# Mutating a nanobody against the ribosomal silencing factor RsfS

Target, RsfS from Aquificota: MATIEKLKTALQAASDKKAEEPVILDLRKLSALADFFLIISSSSDIHGRTIADEITKRLKEKGTIPLSVEGYDLGNWILIDYGDIIIHIFRPETRELYGLENLWIDAPRIEPVELLK

Starting nanobody (VHH): QVQLQESGGGLVQAGGSLRLSCAASGRLFAIMDIGWYRQAPGKEREFVATIRHTGTTDYADSVKGRFTISRDNAKNTVYLQMNSLKPEDTAVYYCAAVALVYDSGDVGSADRYQYWGQGTQVTVSS

Backbone model:
């Protein structure tokens, strides 16, 4: 499955489950860790798990499973690692304190609405 | 899955130095906050030092000025340089990694850490 198709699928799943404030960081020229981060906010631990479940479900239907899922049970920060994309589902206060977006402030951003067109 | 392995413990005389290493397996090291904790016999585990994924460090008051935490992302390793060691530094030292960002201003809270190493013994003799 192509990287951009994984990203579109994940973003659509998150949007359909009312994920908040999506940010997509393009890391291809900045880090070997992944090509893209998708960073989104949840309103509760349960909401975060619901978003994670929908993302993993839709990608599995397309033949793609994650390398790992971290933090699912606690829900403050759920990390879904697909290798080429890493999806971060944060509670808003946790997202602010951890500051991943500031760590790669020079990363190009992909506008979510452009990806979903 | 993250796995952590400590090394570098041993016996040292008071005033001496040791360097502990925490080797992390897994690809997520660069975005992890890593901390060191210690536990002496009959005592509760206590915070020693932390280094965030940003490189920001924090220390327990009892070790400030003597201990230095650092990270080498190329080697997936965090180091604790311990200088001017005292008998009260004797403990098993554990490294820990957060898969969770801490939810309060308390960087010393062990509740932030999901992954723990097996520990390495440090013994400081008089």
């Amino acid at each position: 499955m192509a990287t951009i198709e994984k990203l579109k699928t994940a973003l659509q799943a998150a949007s359909d489950k009312k994920a908040e404030e999506p940010v997509i960081l393009d890391l291809r020229k900045l880090s070997a860790l992944a090509d893209f981060f998708l960073i989104i906010s949840s309103s509760s631990d349960i909401h975060g798990r619901t978003i994670a479940d929908e993302i993993t479900k839709r990608l599995k239907e397309k033949g793609t499973i994650p390398l790992s899922v971290e933090g699912y049970d606690l829900g403050n920060w759920i990390l879904i690692d697909y290798g080429d994309i890493i999806i971060h589902i944060f509670r808003p206060e946790t997202r602010e304190l951890y500051g991943l977006e500031n760590l790669w402030i020079d990363a190009p951003r992909i506008e979510p609405v452009e990806l979903l067109k | 899955q993250v796995q952590l392995q400590e090394s570098g413990g041993g016996l040292v005389q008071a005033g001496g130095s040791l360097r502990l290493s925490c080797a992390a397996s897994g690809r997520l090291f660069a975005i992890m906050d890593i901390g060191w904790y210690r536990q002496a016999p009959g005592k509760e585990r206590e915070f020693v030092a932390t280094i965030r994924h940003t490189g920001t460090t924090d220390y327990a008051d009892s070790v400030k000025g003597r201990f230095t935490i650092s990270r080498d992302n190329a080697k997936n390793t965090v180091y604790l340089q311990m200088n001017s060691l005292k008998p009260e530094d004797t403990a098993v030292y554990y490294c820990a990694a957060v898969a969770l960002v801490y939810d309060s201003g308390d960087v010393g809270s062990a509740d932030r850490y999901q992954y723990w190493g097996q520990g390495t013994q440090v013994t400081v003799s008089s």

Numbering is sequential along each chain and follows no antibody scheme. The site on RsfS comprises strand residues L67, S68, V69, E70, W77, L79, D81, I86 and H88, helix residues Y98, L100 and L103, and loop residues L33, G71, L74, G83 and W104. It is largely aliphatic and aromatic, with two acidic side chains.

All structures here are generated by modelling, and all effects on binding are predicted from them rather than measured. Each step mutates the parent, meaning the best design so far, and is compared with it.

## Step 1: L28K and D103Y

Binder L28 in CDR1 becomes lysine, and D103 in CDR3 becomes tyrosine. The starting nanobody has no reliable pose, so neither old residue has known contacts. The pair is expected to hurt and is dropped. The variant cannot be placed reliably either, which leaves the cause open.

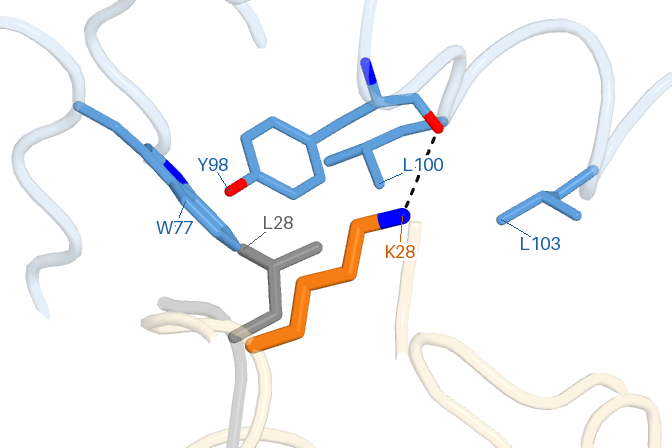
L28K near target W77, Y98, L100 and L103, with the old binder laid onto the new pose, the old side chain gray, the new one orange and target residues blue. Only one of the repeated predictions is pictured each time, with dashes for its possible hydrogen bonds; a bond that most other predictions lack is treated as absent in the text.

## Step 2: R27Y and L100D

Tyrosine replaces binder R27 in CDR1, and aspartate replaces binder L100 in CDR3, both without assignable partners. The modelled interface deteriorates, and the parent stays. Docking remains too uncertain to suggest a reason.

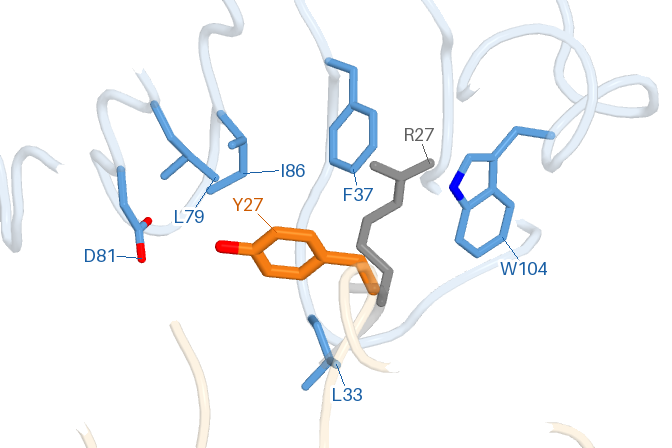
R27Y near target L33, F37, L79, D81 and W104, with the old binder laid onto the new pose.

## Step 3: L28F, Y102R and Y115M

Binder L28 becomes phenylalanine, while CDR3 residues Y102 and Y115 become arginine and methionine. Their original contacts are likewise unknown. This variant is expected to be a weaker binder and is set aside, again without a dependable pose to explain why.

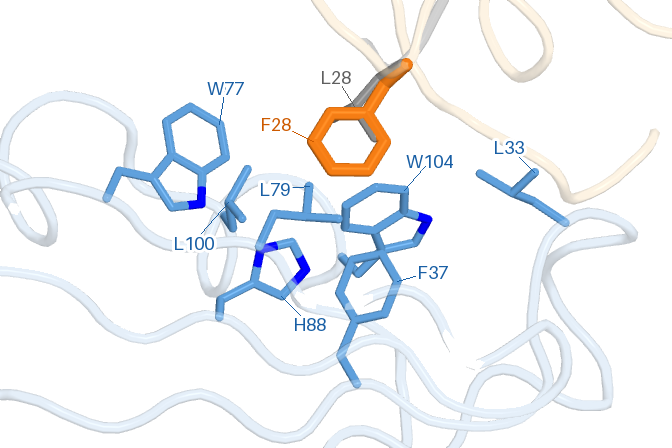
L28F near target L33, F37, W77, L79 and W104, with the old binder superimposed on the new pose.

## Step 4: I31L and A99L

Leucine replaces binder I31 in CDR1 and A99 in CDR3, neither of which has defined contacts. The modelled interface improves greatly, and both mutations are carried forward.

The nanobody now adopts a credible pose. Its L31 rests against target L33 and F37 and makes a backbone hydrogen bond to target Y98, while its L99 meets target W77. Moving a branch point at one position and lengthening the side chain at the other probably fits the loops to this hydrophobic surface, though neither mutation can be credited alone.

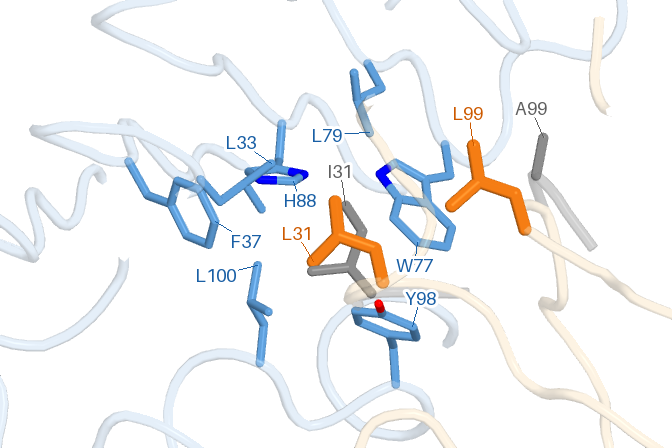
I31L and A99L with target L33, F37, W77, L79 and Y98.

## Step 5: R27L and L99F

Binder R27 becomes leucine, and L99, which touches target W77, becomes phenylalanine. In the parent, R27 forms a salt bridge with target D81, hydrogen bonds to the backbone of target L33 and G83, and lies along target L67.

The mutations are predicted to destabilize the complex severely and are discarded. The pose becomes uncertain again. Leucine cannot supply arginine's polar bonds, and a rigid ring may fit poorly at position 99; either could be responsible.

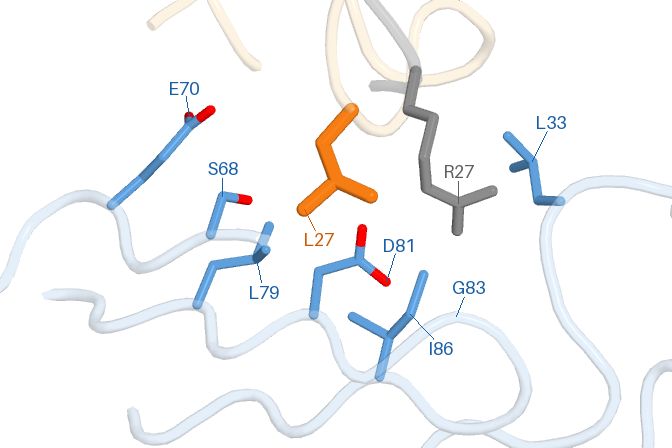
R27L with target L33, S68, E70, D81 and G83.

## Step 6: D103L and G108R

In CDR3, binder D103, which only grazes target L97, becomes leucine. Binder G108, with no consistent partner, becomes arginine. Together they are expected to help, and the variant becomes the parent.

Binder L103 now lies against target Y98, while R108 finds no lasting contact. The pose shifts: binder L100 gains target Y98, and binder V101 gains target E70 and W77. In exchange, binder L31 and H53 lose their hydrogen bonds to Y98, and H53 loses its packing there. The added CDR3 packing plausibly outweighs these losses.

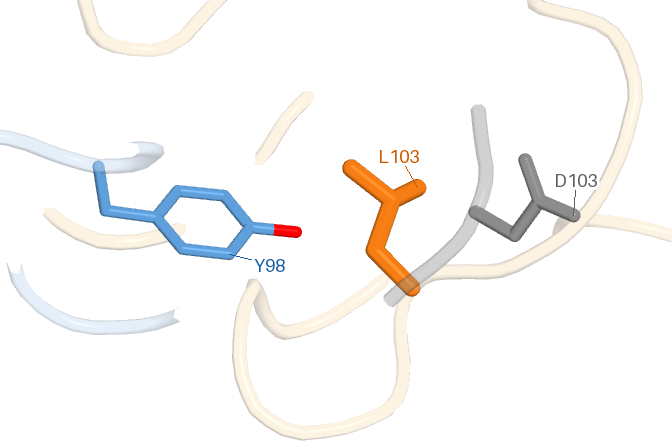
D103L beside target Y98, with the old binder laid onto the new pose.

## Step 7: A30V, V101M and Y102T

Binder A30, a CDR1 residue brushing target L33, becomes valine. Binder V101, seated against target E70, W77 and L79, becomes methionine. Threonine replaces binder Y102, which covers target E70 and G71 and hydrogen bonds to E70 and the G71 backbone. The modelled interface deteriorates sharply, so the parent is kept.

V30 reaches target W104, but M101 only skims target N76 and W77, and T102 holds no regular contact. Target Y98 swaps binder L103 for H53. Losing the contacts of two adjacent CDR3 residues is the likely cost.

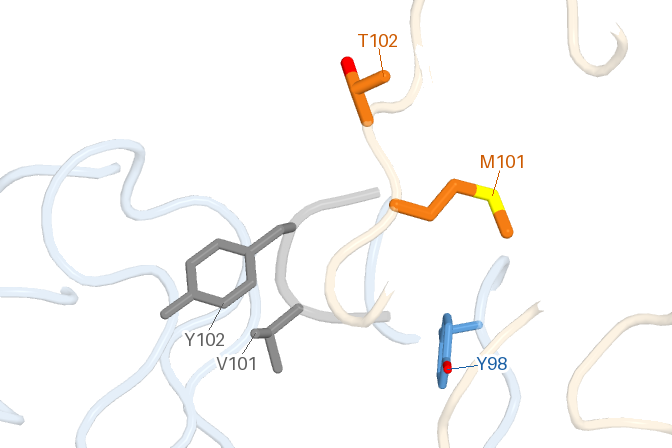
V101M and Y102T with target Y98, the old binder superimposed on the new pose.

## Step 8: M32Q, H53F and L103A

Binder M32 in CDR1, which has no regular target contact, becomes glutamine. H53 in CDR2, in slight contact with target Y98 and L103, becomes phenylalanine. The binder's own L103, resting on target Y98, becomes alanine. The combination is predicted to stabilize the complex, and all three mutations are retained.

F53 packs against target Y98 and L103, whereas A103 only brushes Y98 and Q32 remains unengaged. A nonpolar ring probably suits these helix residues better than histidine does, offsetting the shorter side chain at binder position 103, although its effect is not isolated.

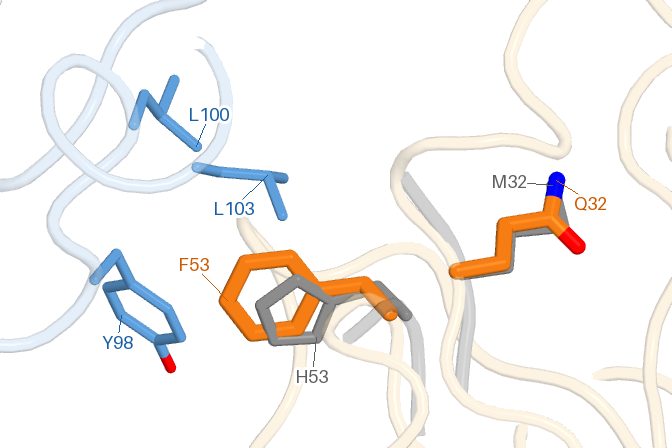
H53F and M32Q with target Y98, L100 and L103.

## Step 9: L28N and Y102M

Asparagine replaces binder L28, which contacts target L79, and methionine replaces binder Y102 at target E70 and G71. The result is expected to be a much weaker binder and is not kept.

N28 touches target L33 and hydrogen bonds to target D81, while M102 scarcely reaches E70. The new bond apparently cannot repay the loss of leucine's packing and tyrosine's interactions.

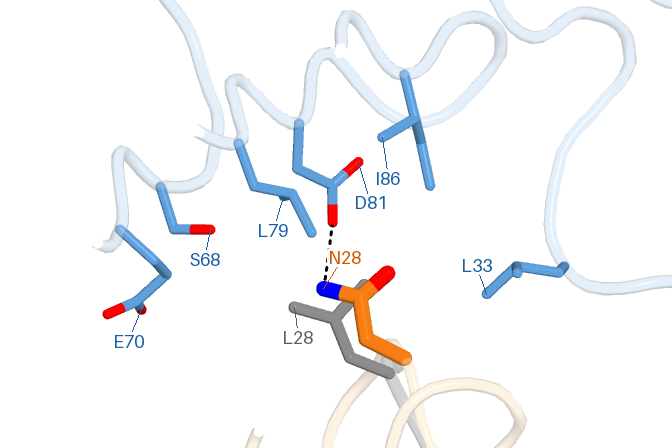
L28N with target L33, E70, L79 and D81.

## Step 10: T54Y and L99W

Binder T54 in CDR2, just touching target L103, becomes tyrosine. Binder L99, which in this parent lies against target E70, becomes tryptophan. These mutations are expected to hurt considerably, and the parent stands.

Y54 packs against target Y98 and bonds to its backbone, and W99 keeps E70. Binder L28 and F53 also gain contacts, but binder L31 loses target L33 and W104. The larger rings may displace L31 from a valuable patch, although the contacts alone do not clearly explain so large a decline.

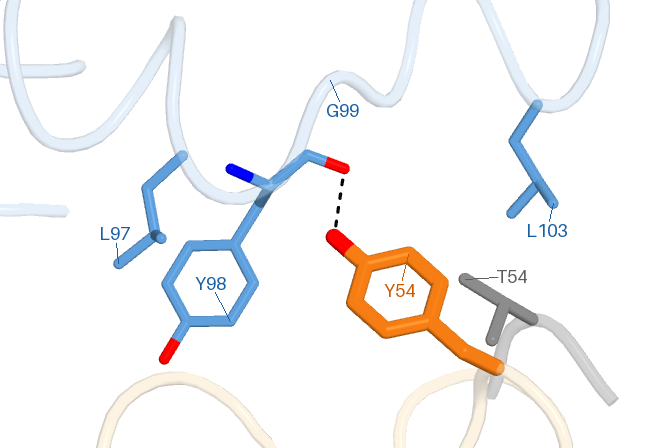
T54Y with target L97, Y98, G99 and L103.

## Step 11: F53A and Y102L

Alanine replaces binder F53 at target Y98 and L103, and leucine replaces binder Y102 at target E70 and G71. The pair is predicted to destabilize the complex greatly and is rejected.

A53 retains only a glancing contact with target L103, as does L102 with E70 and G71. Removing both rings probably loosens the hold on helix and strand at once.

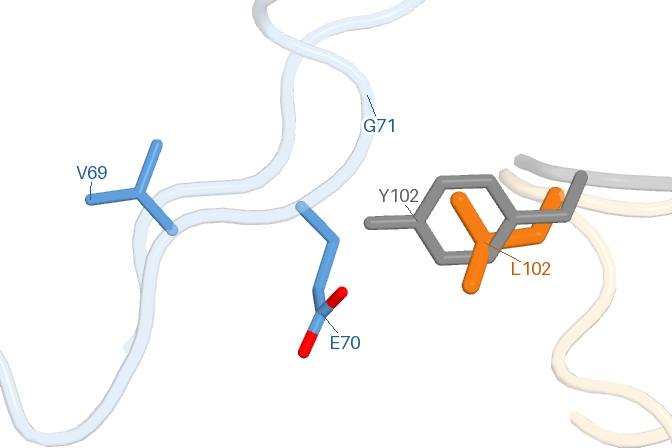
Y102L with target V69, E70 and G71.

## Step 12: L28F, L100R and V101F

Phenylalanine replaces both binder L28, at target L79, and binder V101, at target E70, W77 and L79. Binder L100, lying against target W77 and Y98, becomes arginine. The modelled interface deteriorates markedly, and none of the three is kept.

No trustworthy pose remains. Crowding around L79 and burial of a charge are possible causes, but there are no contacts to confirm either.

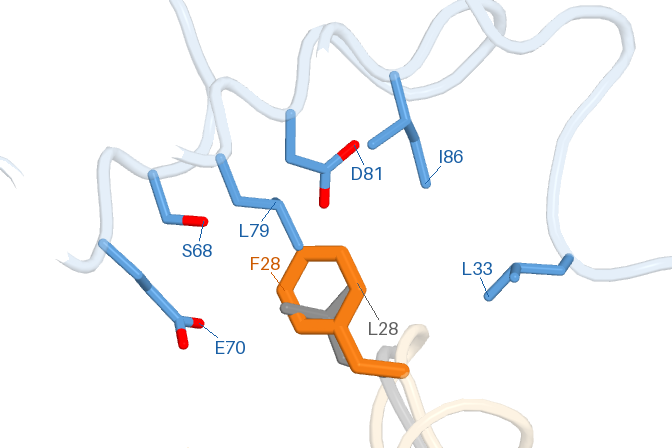
L28F with target L33, E70, L79, D81 and I86.

## Step 13: R52M and V101L

Binder R52 in CDR2, which grazes target Y98, becomes methionine. Binder V101, at target E70, W77 and L79, grows to leucine. A weaker binder is expected, so the parent is unchanged.

L101 keeps the same partners, binder Y102 gains target L74, and M52 makes no persistent contact. These contacts do not explain the decline. Valine may fit more exactly, or R52's charge may favor this acidic site from a distance.

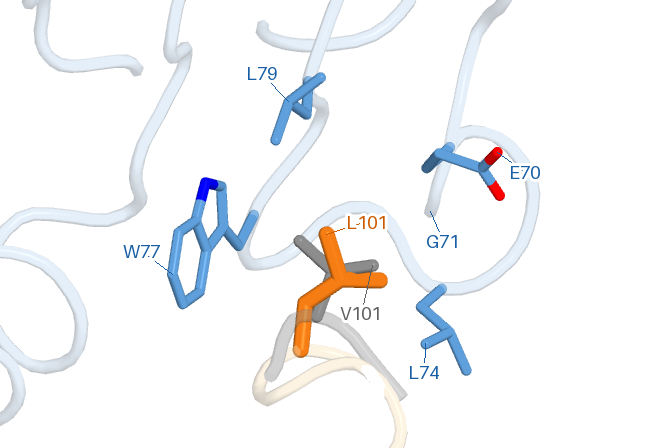
V101L with target E70, G71, L74, W77 and L79.

## Step 14: L100P and Y102F

Binder L100, at target W77 and Y98, becomes proline. Binder Y102, bonded to target E70 and G71, becomes phenylalanine. The mutations are expected to hurt badly and are dropped.

P100 keeps only Y98, and F102 touches E70 without hydrogen bonding. Binder V101 trades target L79 for G71, while binder F53 gains target W77 and L100. The missing hydroxyl may matter, but proline could also distort CDR3.

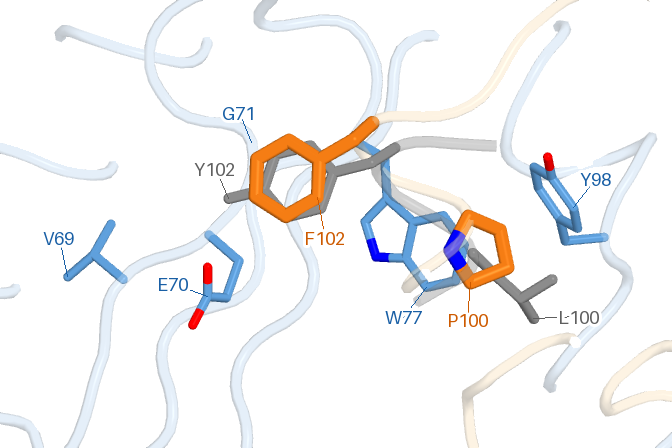
Y102F and L100P with target V69, E70, G71, W77 and Y98.

## Step 15: R27Q and Y102E

Glutamine replaces binder R27, the partner of target D81 and the L33 and G83 backbone. Glutamate replaces binder Y102 at target E70 and G71. A large destabilization of the complex is predicted, and the parent remains.

Q27 only skims target L67 and D81, and E102 puts a negative charge beside E70. A lost salt bridge and a new repulsion probably compound each other.

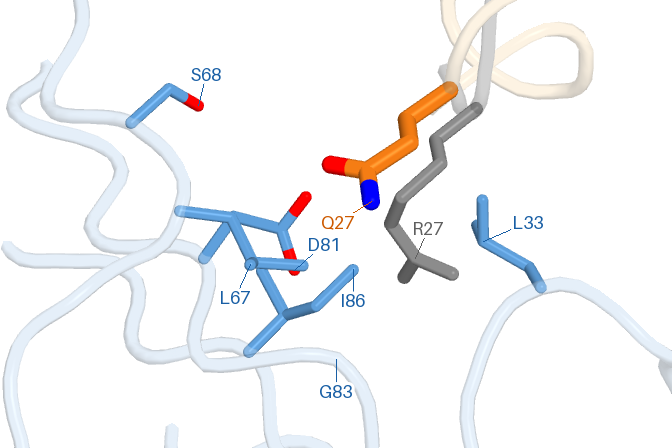
R27Q with target L33, L67, D81 and G83.

## Step 16: R27H, V101M and Y102K

Binder R27, paired with target D81, becomes histidine. Binder V101, at target E70, W77 and L79, becomes methionine, and binder Y102, at E70 and G71, becomes lysine. The modelled interface deteriorates, though less than in the previous step, and the parent is retained.

H27 touches target L33 and hydrogen bonds to D81, M101 keeps valine's partners, and K102 forms a salt bridge with E70. Giving both acids a partner may limit the damage, but the bonds to the target backbone are gone.

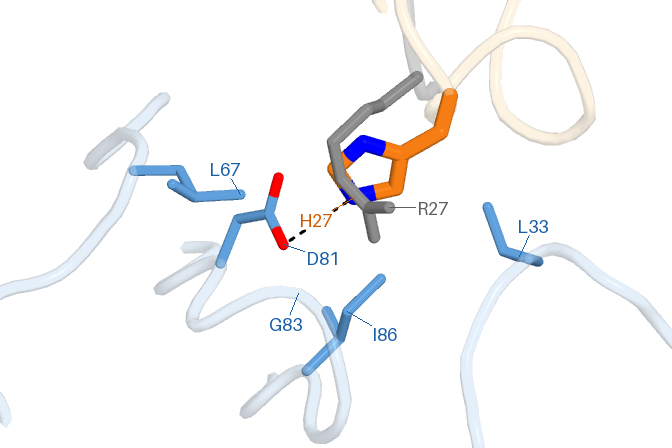
R27H with target L33, L67, D81, G83 and I86.

## The design with I31L, M32Q, H53F, A99L, D103A and G108R

The best design is the step 8 variant, which accumulates the mutations of steps 4, 6 and 8. It has a confidently modelled interface and is expected to be a much stronger binder than the start.

Its sequence: QVQLQESGGGLVQAGGSLRLSCAASGRLFALQDIGWYRQAPGKEREFVATIRFTGTTDYADSVKGRFTISRDNAKNTVYLQMNSLKPEDTAVYYCAAVLLVYASGDVRSADRYQYWGQGTQVTVSS

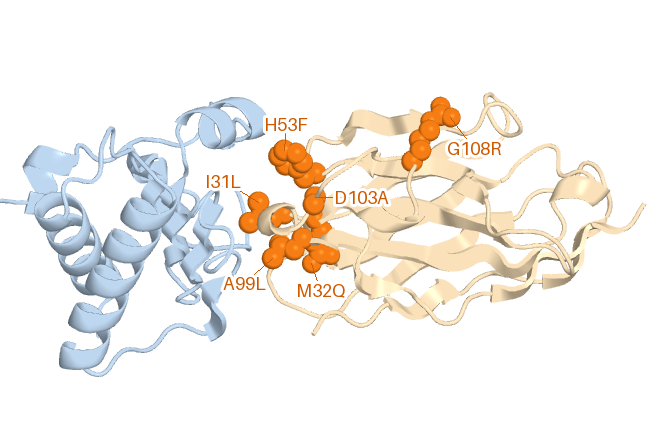
The whole final complex, with RsfS pale blue, the nanobody pale orange and side chains that differ from the start as orange spheres.

## What RsfS wants from a binder

The predictions favor hydrophobic packing combined with a polar partner for each acid in the site. Arginine at binder position 27 pairs with target D81 and bonds to the L33 and G83 backbone. Tyrosine at binder position 102 both covers and hydrogen bonds to target E70 and G71. Every variant replacing either residue fares worse, although each carries other mutations too.

For packing, the models favor medium-sized aliphatic side chains: binder L28 on target L79, binder L31 on target L33 and W104, binder L99 on target E70, binder L100 on target W77 and Y98, and binder V101 on target E70, W77 and L79. A nonpolar ring at binder position 53 suits target Y98 and L103.

The predictions disfavor variants with bulky rings at binder positions 28, 54, 99 or 101, a charge or proline at binder position 100, or an acid facing target E70. They favor preserving this combined fit over adding contacts at its expense.